Q: The target is an OsmC family peroxiredoxin from Paenisporosarcina: MEKHSFQLSLDWKGPRTGVGQLETKTLKTQVSVPSELKGPGIGTNPEEMLLAAAATCYTATLAAMLGFNKIEQVALTVKSEAIVAVAQSGALTYEKIIHRPHIVLAAGTIERTLSLVERIAKKAETACMISKALAGNVELELDIKITLAE

The starting design is a 93-residue minibinder: GMPDDEVRQVVQRIKEHMASLGHNVGIGFEALPIDAEVIPSDDLLQIVIVALNFKKIYPNDKEGQKLFDELIEVARQKLKERGYLKEFEEIVN

Modelled complex:
């Protein structure tokens, strides 16, 4: 069994209102509790980083599936949103992630290919490793847009 | 049905072989109904497209090339039985 390790260090200064320095091989950033959750809002935060991981994984999986099916999109953009719910008790729930892919295909793309692209965009959610890790805890929703280039 | 089990079996062998080389090609089949009792003819045509694309992506993998060709041939036989040989030939030519 082949395994790969990814490393992260985080040096935190102060209490909940403090700021951390996060470092990986390729990422350096400040982190803190987001202002939406009554924190300092300095740098990035857990809510955005989880969303970024999910969106990156979804997008890369979608692009790979399109490529293996010999579909060359004119453009591929993904806009994603995370919903964090705050209960009356103050308890926080990372409730939902919505991915909004917009896939632009070449003019003249036939209906069979449009149908396949829609199926690919749906299946990319369950094929993505990060979506699998979140399944059963965070609701995953898709809002797929497919258009033809002019 | 028994005939479409051959497609699933060859796809599984492709996944296993390519995984031994570090390639996750299984995602290429995720939107295709490989496990259906009867695979729709349009999806069999798409399986041929995927297999032909694998031949271009992995040109130096001799064992892979044999498996990709086997998948194309199994799909061709089923398409021929269903009267789709013309559509198959349009894809491969």

How does it sit on the target?

A: Mainly through its second and third helices. Binder residues Val25, Ile27, Phe54 and Ile57 gather around the target's Phe68, while Gly28 and Gln46 hydrogen-bond to target Asn69. The binder's Asp42 and Asp43 form salt bridges with target Arg112 and Arg119, respectively. All structures and outcomes here are a model's predictions, plausible but untested by experiment.

Q: What does the swap N53H do to the binder?

A: Asn53, in the third helix, hydrogen-bonds to the backbone of target Gly67 and Phe68. The mutant ranks about level with the start, which remains the working design. Histidine keeps the Gly67 bond and rests against target Phe68 and Lys70, while binder Val25 loses Phe68. The gains and losses may cancel.

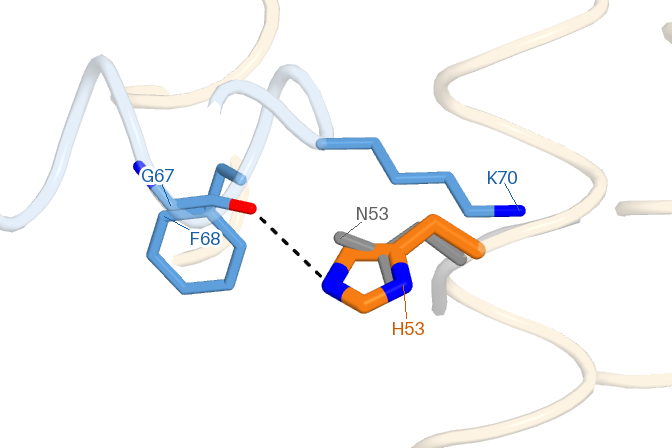
N53H beside target Gly67, Phe68 and Lys70, with the old side chain gray, the new one orange and target residues blue. Only one of the repeated predictions is pictured each time, with dashes for its possible hydrogen bonds; the text counts only contacts that most of the models share.

Q: And G28A, in the second helix?

A: Gly28 bonds through its backbone to target Asn69. The swap is predicted to be helpful and enters the working design. Alanine preserves that bond and sets its methyl group against target Phe68, probably filling a small gap beside the ring.

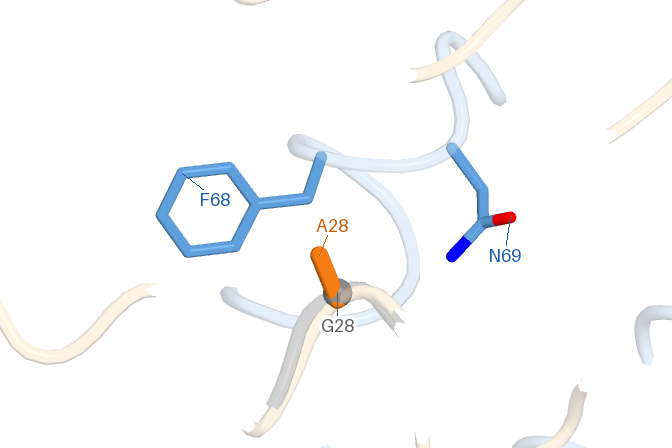
G28A with target Phe68 and Asn69.

Q: What about I27V/I57V?

A: Ile27, in the second helix, touches target Ala64, Met65 and Phe68; Ile57, in the third, also meets Phe68. This mutant ranks lower and is dropped. Val27 keeps Met65 and Phe68, Val57 has no lasting contact, and binder Asn53 loses its bond to Phe68. Shorter side chains seem to cover this hydrophobic patch less well, though neither swap can be blamed alone.

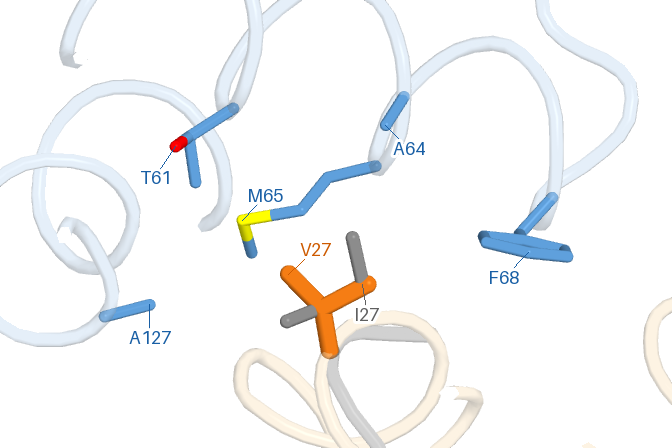
I27V with target Ala64, Met65 and Phe68.

Q: How does L45A/Y58F fare?

A: Leu45, in the third helix, grazes target Arg112, and loop residue Tyr58 grazes target Phe68. The pair is predicted to be harmless, but brings no gain and is not kept. Neither replacement holds a contact, suggesting that those light touches contribute little.

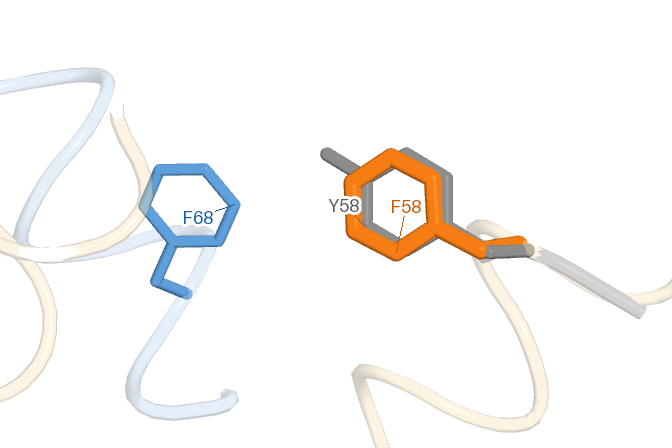
Y58F with target Phe68.

Q: What happens with D4E/P33D?

A: Both sit in binder loops, where Asp4 has no regular partner on the target and Pro33 just brushes target Arg119. The predicted effect is neutral, so the working design stands. Glu4 stays unengaged, and Asp33 only brushes Arg119, apparently not placed to form a salt bridge despite its complementary charge.

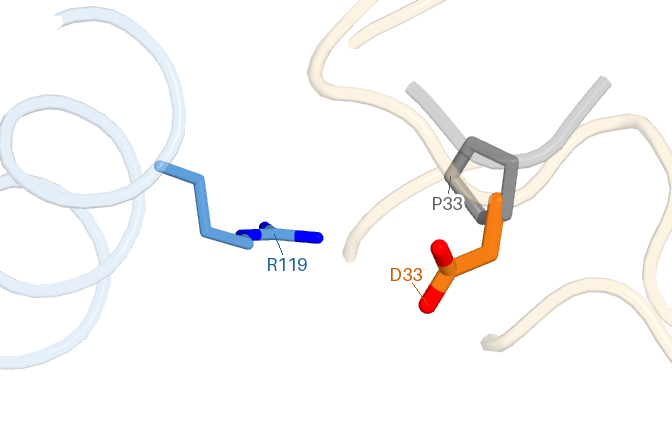
P33D with target Arg119.

Q: And D43Q, in the third helix?

A: Asp43 makes the salt bridge to target Arg119. By the model, this mutant is less likely to bind, so aspartate stays. Glutamine still hydrogen-bonds to Arg119 but lacks the charge, and binder Asp42 loses its bridge to target Arg112. Charge pairing probably matters along this basic surface.

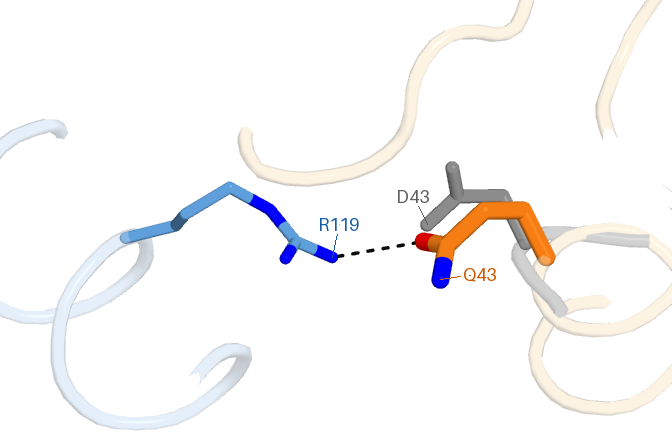
D43Q with target Arg119.

Q: What does A28V do?

A: Ala28 touches target Phe68 and bonds through its backbone to target Asn69. The predicted effect is strongly negative, and alanine is retained. Valine still meets Phe68, but the bond disappears, and binder Ile27 trades Phe68 for target Ala127. The site seems to have room for a methyl group, while a branched side chain pushes its neighbors out of position.

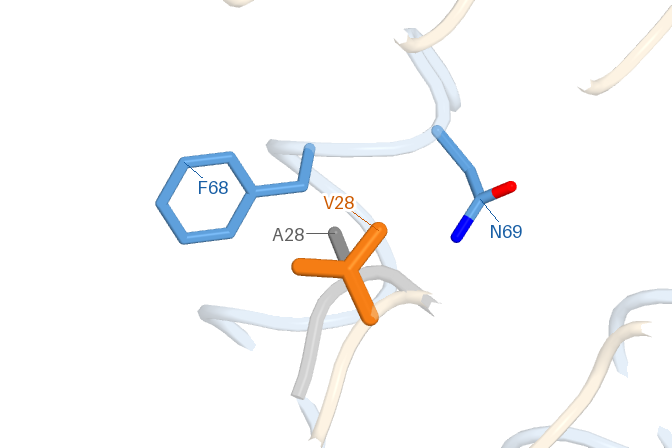
A28V with target Phe68 and Asn69.

Q: How about I27L/P33D?

A: Ile27 lies against target Ala64, Met65 and Phe68, and Pro33 skims target Arg119. The mutant ranks higher, and both swaps carry forward. Leu27 contacts Met65 and Phe68, while Asp33 only skims Arg119. Since P33D brings no gain alongside D4E, leucine is the likelier cause, though it is not tested alone. Valine at 27 has the same partners, so any advantage may lie in leucine's shape.

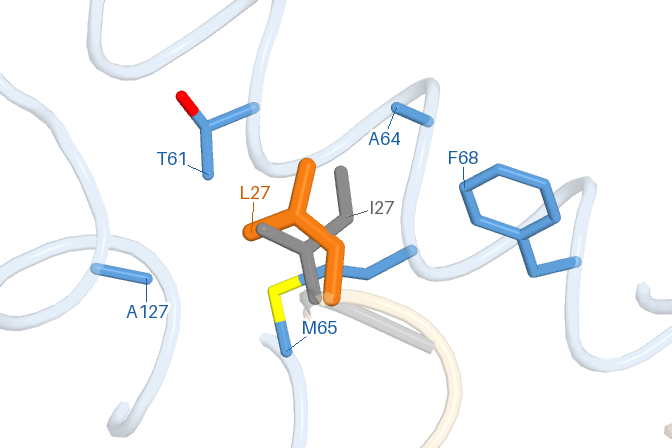
I27L with target Ala64, Met65 and Phe68.

Q: What comes of L32R?

A: Leu32, in a loop, makes glancing contact with target Asn69, Leu116 and Arg119. The swap is predicted to be very harmful and is discarded. The model cannot place this binder reliably, so there are no new contacts to interpret. Repulsion from Arg119 or disruption of the binder's own packing are possible causes.

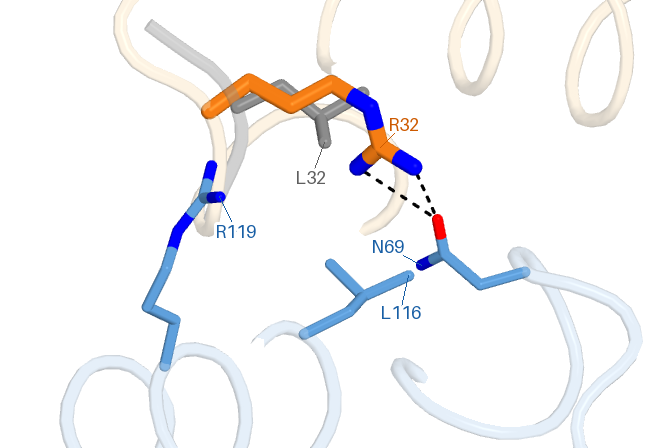
L32R with target Asn69, Leu116 and Arg119.

Q: And I49R, in the third helix?

A: In the working design, Ile49 leans on target Lys70. The mutant ranks lower and is set aside. Arg49 sits close to target Arg112, which gains a hydrogen bond from binder Gln46 but loses its packing with binder Asp42. Repulsion between the arginines is the likely cost.

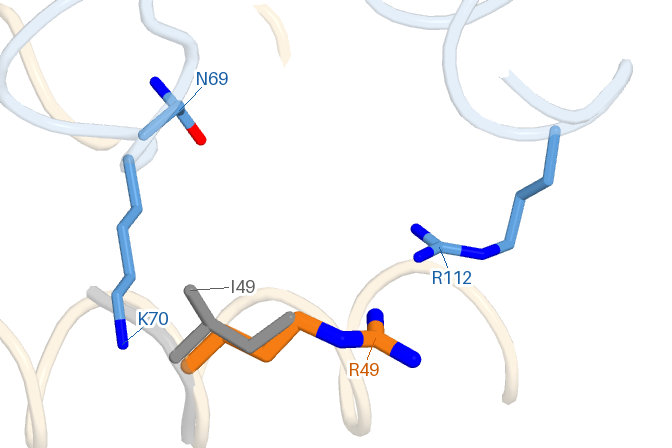
I49R with target Asn69, Lys70 and Arg112.

Q: What about L45D/F54L, in the same helix?

A: Leu45 hardly reaches target Arg112, and Phe54 presses on target Phe68. This mutant is more likely to bind, by the model, and becomes the working design. Asp45 lies against Arg112 and forms a salt bridge, Leu54 maintains the Phe68 contact, and binder Gln46 and Tyr84 gain hydrogen bonds to Arg112. That polar network plausibly explains the gain, although the two swaps' contributions cannot be separated.

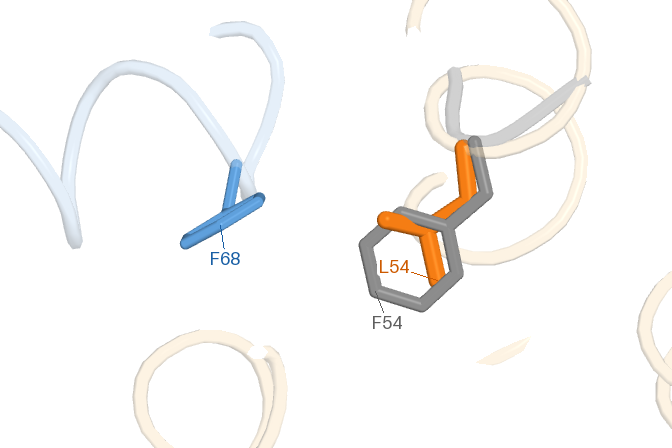
F54L with target Phe68.

Q: How does Q46E/Y84L turn out?

A: Gln46, in the third helix, hydrogen-bonds to target Arg112 and to both the backbone and side chain of target Asn69, and touches target Leu116. Tyr84 bonds to Arg112 from a loop. The mutant ranks far lower, and neither swap is kept. Glu46 retains only Leu116, Leu84 has no stable contact, and binder Asp42 loses Arg112. Glutamate lacks glutamine's hydrogen-bond donor, which may explain losing Asn69, but Y84L could share the blame.

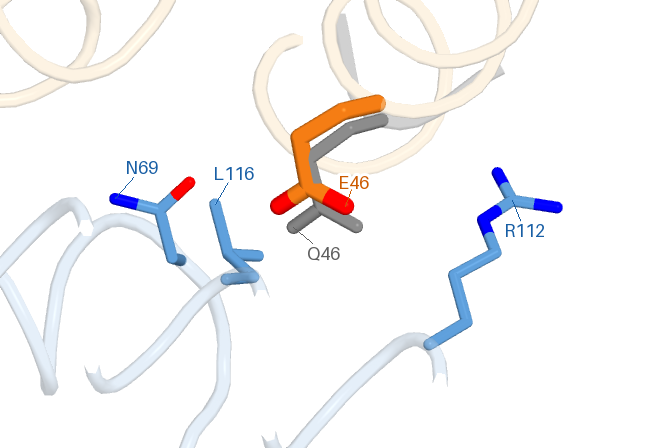
Q46E with target Asn69, Arg112 and Leu116.

Q: And D33Q/I57W?

A: Asp33 now has no persistent target contact, while Ile57 rests on target Phe68. The predicted effect is strongly negative, leaving the working design unchanged. Gln33 brushes target Arg119, Trp57 covers target Gly67 and Phe68, and binder Ile49 picks up target Lys70. However, target Arg112 loses its packing with binder Asp45 and its bonds to binder Gln46 and Tyr84. The bulky indole may tilt the binder, though its effect is not isolated.

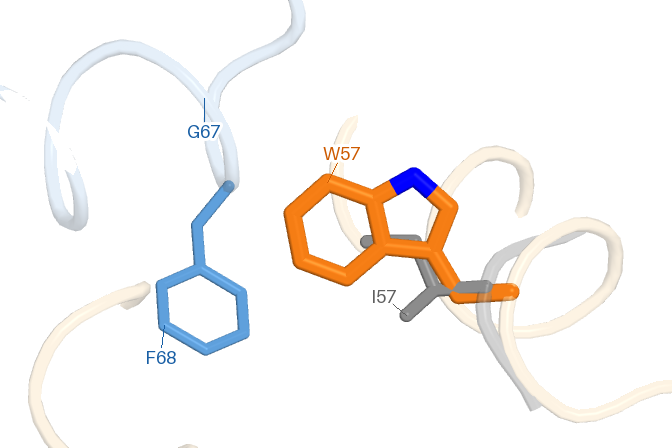
I57W with target Gly67 and Phe68.

Q: What does D45W/N53V do?

A: Asp45 lies against target Arg112 in a salt bridge; Asn53 bonds to the backbone of target Gly67 and Phe68 and touches target Lys70. The pair is predicted to be harmful and is dropped. Trp45 merely grazes Arg112, which also loses its bonds to binder Gln46 and Tyr84. Val53 touches Phe68 and Lys70 without hydrogen bonding. Binder Ile49 gains Lys70, while binder Val25 loses Phe68. Nonpolar contact seems a poor substitute for the polar links, at one position or both.

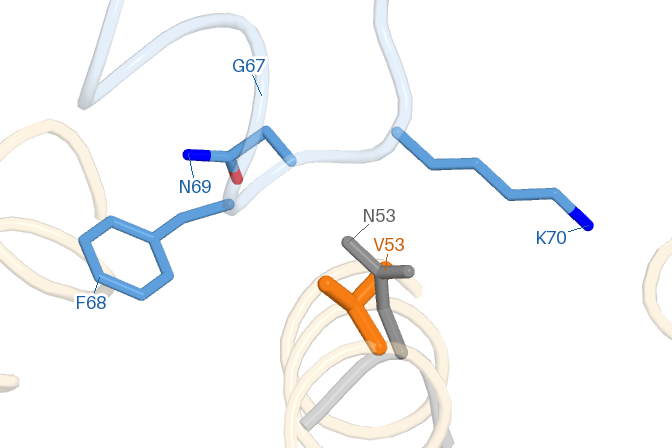
N53V with target Gly67, Phe68, Asn69 and Lys70.

Q: How about L27S/Q46W?

A: Leu27 sits on target Met65 and Phe68, and Gln46 links target Asn69, Arg112 and Leu116. The model makes this mutant much less likely to bind, so it is not adopted. Ser27 scarcely reaches leucine's partners, Trp46 meets target Thr113 and Leu116 without glutamine's hydrogen bonds, and binder Asp45 no longer packs against Arg112. Lost hydrophobic cover and lost bonding could each contribute.

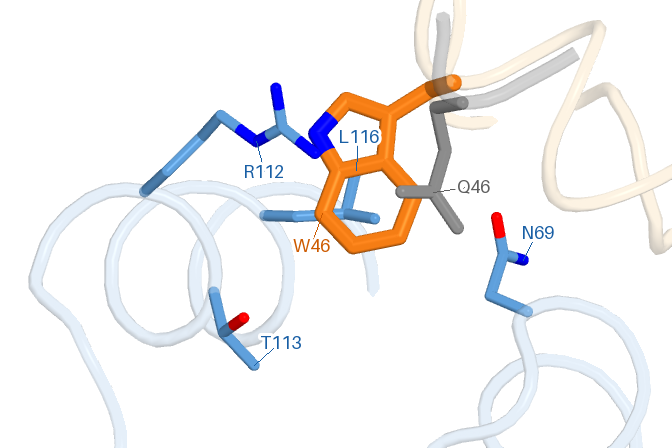
Q46W with target Asn69, Arg112, Thr113 and Leu116.

Q: Which design is best overall?

A: The one carrying I27L/G28A/P33D/L45D/F54L, which ranks far higher than the start and has a confidently predicted interface: GMPDDEVRQVVQRIKEHMASLGHNVGLAFEALDIDAEVIPSDDLDQIVIVALNLKKIYPNDKEGQKLFDELIEVARQKLKERGYLKEFEEIVN

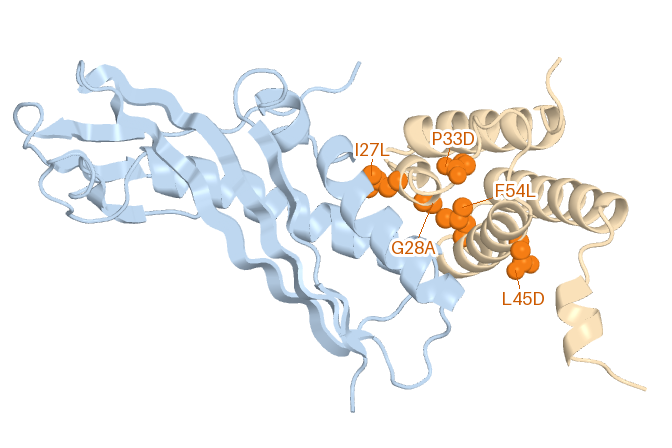
The final complex, with the target pale blue, the binder pale orange and side chains that differ from the start as orange spheres.

Q: What does this target want from a binder?

A: The predictions favor a snug hydrophobic pocket around target Phe68, built from binder Val25, Leu27, Ala28, Leu54 and Ile57. Size appears to matter: alanine at 28 ranks above glycine and far above valine, and paired swaps that shrink 27, or shrink or enlarge 57, rank lower.

Beside that pocket, they favor hydrogen bonds to the target's Gly67 to Asn69 stretch, from the binder's backbone at 28, glutamine at 46, and asparagine or histidine at 53. Target Arg112 and Arg119 are best matched by binder aspartates at 42, 43 and 45, with Gln46 and Tyr84 also bonding to Arg112.

They disfavor arginine at binder positions 32 and 49, near this positively charged surface, as well as removing the charge at 43. Mutants with glutamate at 46 or tryptophan at 45, 46 or 57 also fare poorly, though each carries a second swap. Overall, the model prefers modest, well-fitted side chains that leave the hydrogen bonds and salt bridges intact.